Q: What are the two sequences?

A: The target is a DRBM domain-containing protein from Aspergillus, possibly just one domain of it: MAAAYSPQASKWQDKLNEYCTQAKIAPPVYNFFTDRRGGRTAWSTSVTIQSPTSLYPLKFNARYFYDGTNNAQEDAAEVALGKLPPLRQA

The starting design is an 89-residue minibinder: MKRKIFEFKFGNIRVYIYLVYNGSELMFVYIKFKTPNGQTQTIHINADDIEDDDDDEIVNDAIDIFKEFAEDNGMKSDYEIVELDEDEV

Q: Where do they meet?

A: The site centers on the target's strand V29 to D35, with W43, the loop residues R36 and T41, and the helical T69 and Q73 nearby. The binder's fourth strand pairs with that strand, and its first helix lies against W43 and T69. All structures and binding outcomes here come from computation, not measurement.

Q: The first step mutates the binder at I43→F. What happens?

A: It is predicted to be severely damaging. The binder's I43, on the pairing strand, rests against the target's W43, and with phenylalanine no reliable complex emerges. The ring may be too bulky here. The starting design remains the current lead.

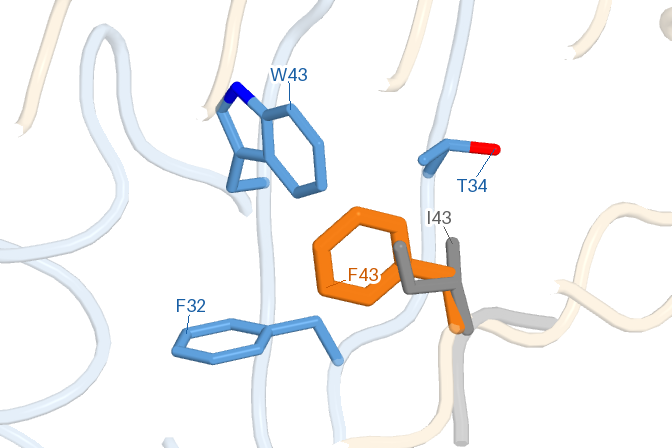
I43→F near the target's F32, T34 and W43, with the old side chain gray, the new one orange and target residues blue. Throughout, dashed lines are the polar contacts of just the one model drawn; only those that persist from model to model count as bonds in the text.

Q: What about Q41→F + F69→V?

A: This comes out far behind in the prediction, with no dependable binding arrangement. The binder's Q41 only grazes the target strand, but its helical F69 lies against the target's F32, W43 and T69. Valine probably underfills that patch, though either mutation could be responsible.

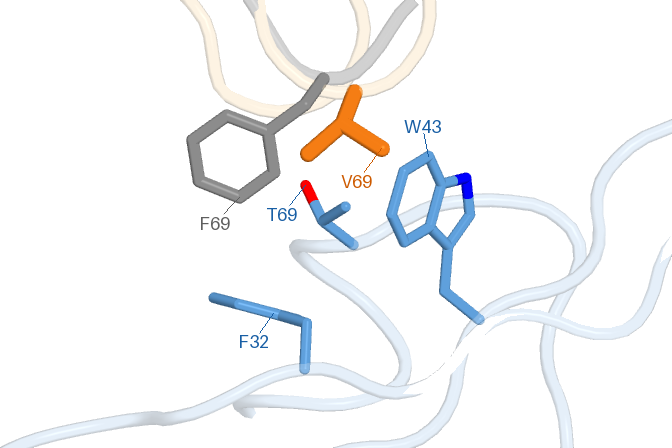
F69→V by the target's F32, W43 and T69, with the variant laid onto the earlier design's pose.

Q: And N73→Q, on the same helix?

A: It is expected to help. Asparagine hydrogen-bonds to the target's T69, while glutamine keeps that bond and also reaches the target's Q73. The extra methylene seems to give the amide the length it needs. This becomes the current lead.

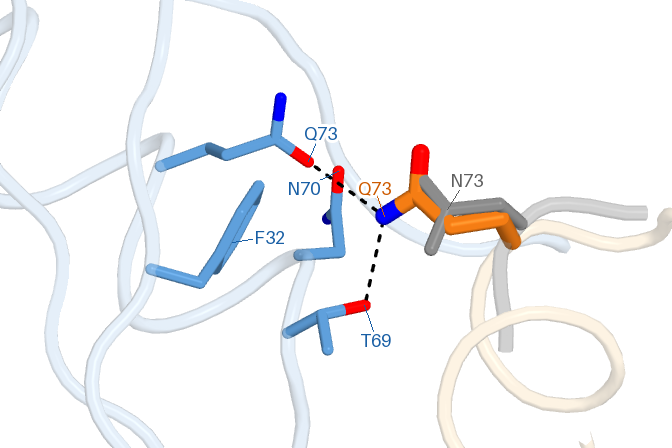
N73→Q near the target's F32, T69, N70 and Q73.

Q: How does D49→S fare?

A: Predicted binding is essentially unchanged. The binder's loop residue D49 sits near the target's like-charged D35, touches the target's R36 and hydrogen-bonds to its backbone. Serine keeps the R36 contacts and removes the charge, so any repulsion appears to cost little. The mutation is not kept.

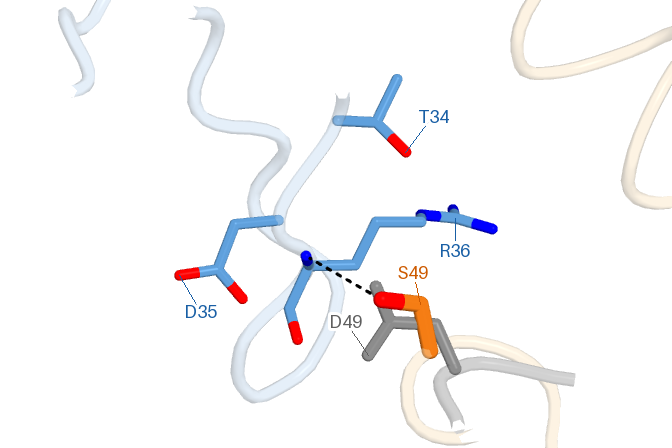
D49→S beside the target's T34, D35 and R36.

Q: What does I43→F + H44→T do?

A: Predicted binding is sharply reduced. The new phenylalanine does settle against the target's F32 and W43, but binder position 44 loses its backbone hydrogen bonds to the target's F32 and T34 and its packing on F33. Threonine can form the same backbone bonds, so the strand may have shifted. Since I43→F is already damaging alone, H44→T cannot be judged separately.

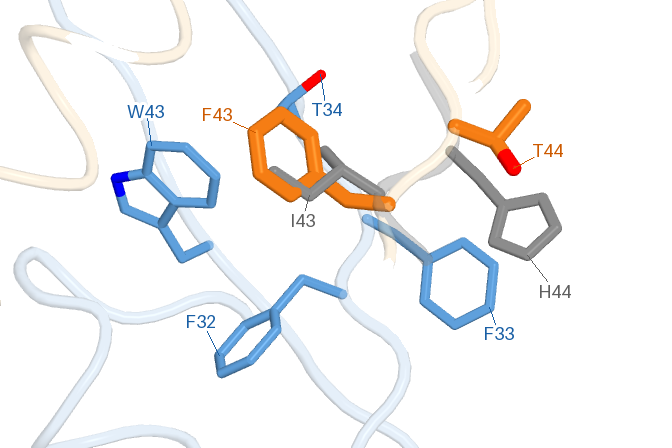
I43→F + H44→T facing the target's F32, F33, T34 and W43.

Q: And K9→S?

A: It is predicted to be tolerated, without a gain. Neither lysine nor serine at this position on the binder's first strand holds any lasting contact with the target. The current lead stands.

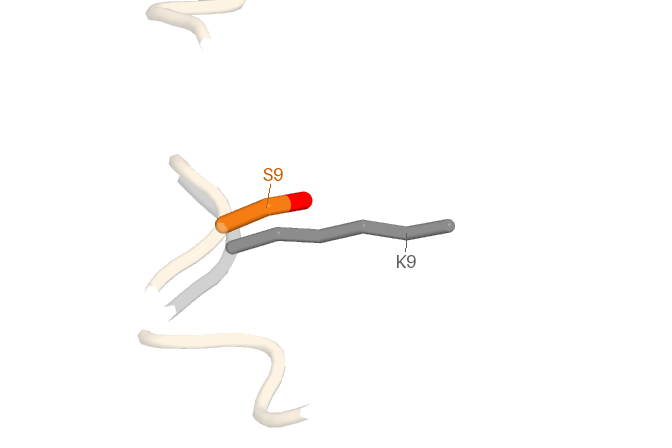
K9→S, with no target residue close enough to draw.

Q: What comes of T42→L + I65→Q?

A: The pair is expected to hurt. Leucine preserves the binder strand's contacts with the target's N31 and F32. On the helix, glutamine still touches the target's R36, as isoleucine does, and adds a hydrogen bond to the target's T34. The binder's D61 gains a salt bridge to R36, while its Q39 loses a bond to the target's P28 backbone. Giving up a strand-favoring threonine or a nonpolar isoleucine may outweigh the new bonds, but the two effects cannot be separated.

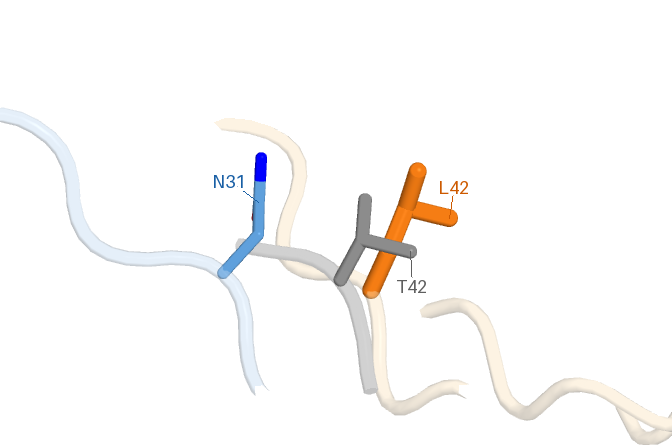
T42→L next to the target's N31.

Q: How about I65→E + F69→S?

A: The prediction puts it far behind, and no trustworthy complex forms. Glutamate might in principle pair with the target's R36, but both mutations strip nonpolar surface from the binder's helix. Serine in particular offers little to cover the target's F32 and W43.

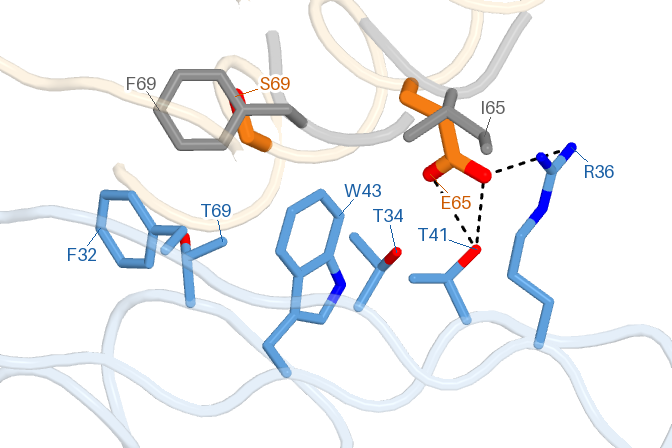
I65→E + F69→S near the target's F32, T34, R36, T41, W43 and T69.

Q: And E68→Y + F69→I?

A: These are expected to hurt badly, and the binder's placement becomes uncertain. In the current lead, E68 forms a salt bridge with the target's R36 and a hydrogen bond with its T41. Tyrosine cannot supply that charge, and isoleucine lacks F69's flat ring. Either loss could matter.

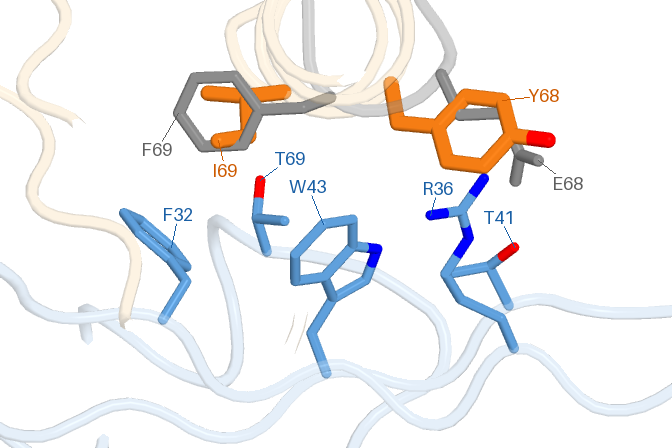
E68→Y + F69→I near the target's F32, R36, T41, W43 and T69.

Q: What if the pair is Q39→M + F69→I?

A: Predicted binding is again greatly reduced, with no reliable pose. Methionine gives up the amide of the binder's Q39, which hydrogen-bonds to the target's P28 backbone. The binder's E68 is intact this time, so suspicion of F69→I grows, although it still is not isolated.

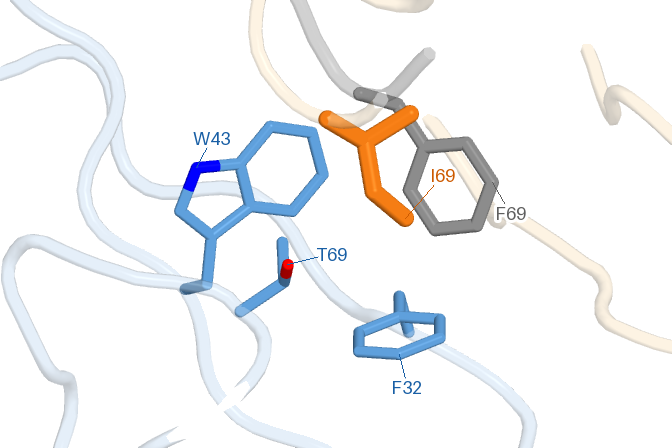
F69→I against the target's F32, W43 and T69.

Q: Does K76→S matter?

A: It comes out about level in the prediction. This binder loop position has no persistent target contact with either side chain, so the current lead stays.

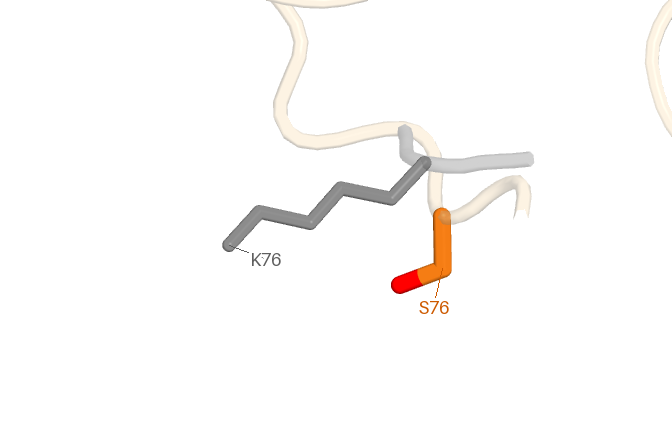
K76→S, with no target residue near enough to show.

Q: And N46→Y?

A: Predicted binding hardly moves. In this binder loop, asparagine skims the target's T34, and tyrosine only brushes F33 and T34. Hydrogen bonds appear from the binder's Q39 to the target's P27 and from its H44 to the target's T34, without evident benefit. The mutation is left behind.

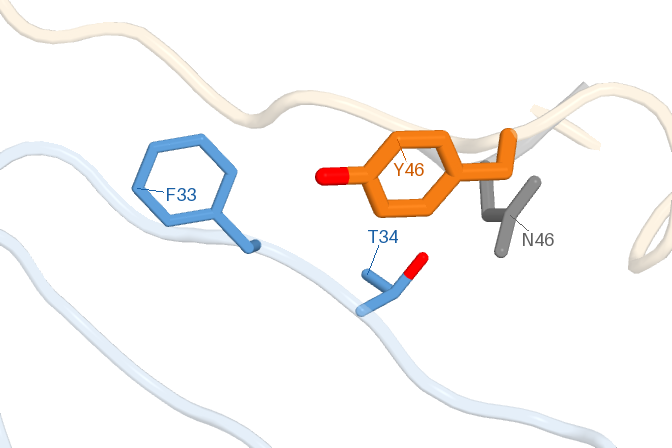
N46→Y beside the target's F33 and T34.

Q: What about D49→S + E88→N?

A: The combination is predicted to be tolerated, but no better, and is not kept. Serine still touches the target's R36 without bonding to its backbone, and binder position 88 stays out of contact. The binder's E68 loses its salt bridge, while Q39 gains packing on the target's V29 and H44 a backbone bond to the target's T34. These shifts may cancel, or each may be minor.

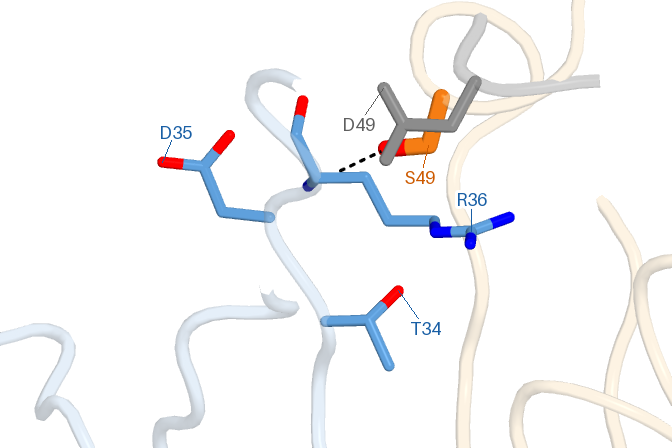
D49→S near the target's T34, D35 and R36.

Q: How does E25→K + T35→N fare?

A: Predicted binding is greatly improved, and this becomes the current lead. Both positions are on the binder's third strand, and neither steadily touches the target before or after. The binder's Q39 gains packing on the target's V29, and its H44 a backbone bond to the target's T34, but the previous step shows those gains without a benefit. The contacts therefore do not explain the result. An effect on the binder's fold or net charge is possible, and neither mutation can be credited alone.

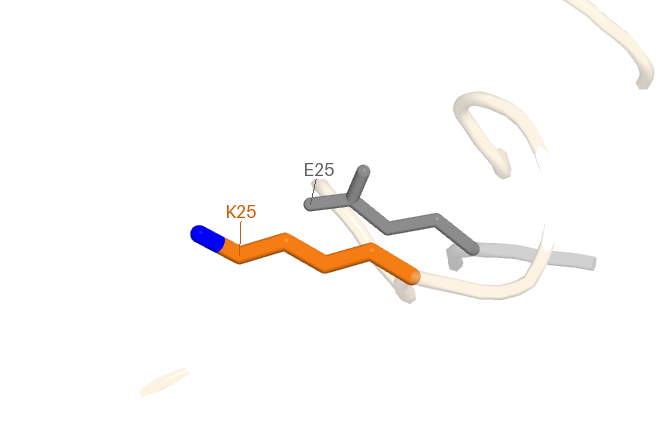
E25→K, with no target residue within drawing range.

Q: And D78→N?

A: Predicted binding is about the same. This removes a negative charge from a binder loop that makes no lasting target contact, so lowering the binder's acidity is apparently not enough in itself. The current lead stands.

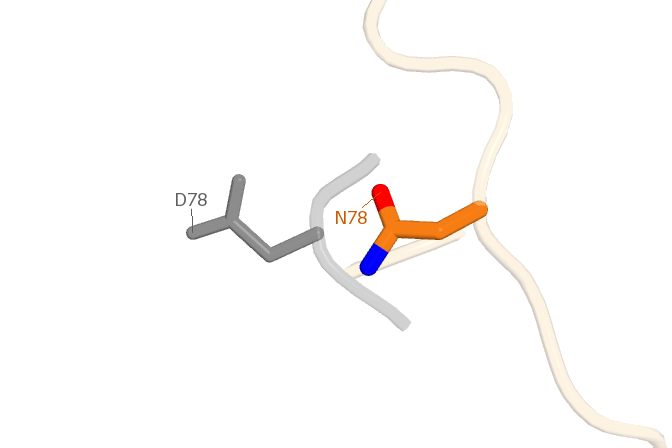
D78→N, with the old binder laid onto the new pose and no target residue close enough to draw.

Q: What does D49→G + F69→W give?

A: It comes out behind in the prediction. Glycine loses the binder loop's hold on the target's R36. Tryptophan still covers the target's F32 and W43 but no longer T69. The binder's I65 gains contact with the target's W43, and its Q39 loses the bond to the target's P28. A pose survives, unlike with smaller replacements for F69, which suggests that an aromatic ring matters. Either mutation could account for the decline.

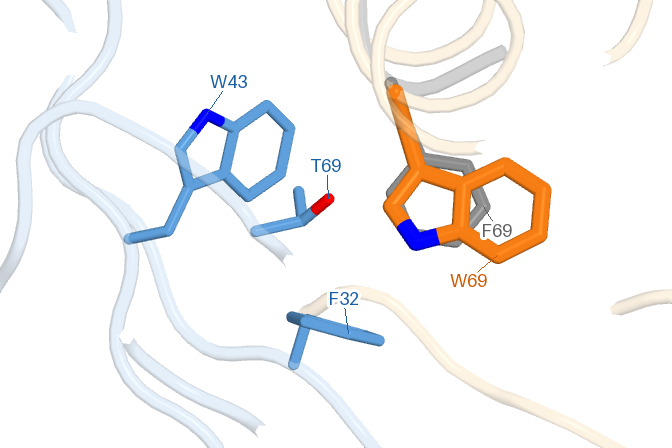
F69→W against the target's F32, W43 and T69.

Q: Which design is best overall?

A: The one carrying E25→K + T35→N + N73→Q, which is far ahead of the start in the prediction and has a confidently modelled interface: MKRKIFEFKFGNIRVYIYLVYNGSKLMFVYIKFKNPNGQTQTIHINADDIEDDDDDEIVNDAIDIFKEFAEDQGMKSDYEIVELDEDEV

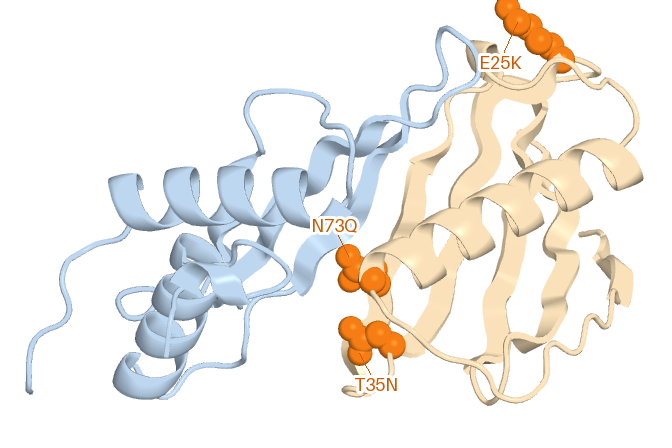
The whole final complex, with the target pale blue, the binder pale orange and side chains that differ from the start as orange spheres.

Q: What does this target want from a binder?

A: The predictions favor a strand that pairs with the target's F32 to T34 through the backbone of binder T42 and H44, with isoleucine rather than a bulky ring at binder position 43. On the helix, they favor phenylalanine at 69 over the target's F32, W43 and T69, and glutamine at 73, long enough to reach the target's T69 and Q73. The best design also meets the target's R36 with a nonpolar I65, an acidic E68 and D49, where serine serves about as well.

Away from the interface, K25 with N35 is favored for unclear reasons, while binder positions 9, 76 and 78 tolerate the swaps tried. The things to avoid are phenylalanine at binder position 43 and, judging from paired mutations only, a smaller side chain at 69 or a polar one at 65. Extra hydrogen bonds alone do not guarantee better predicted binding.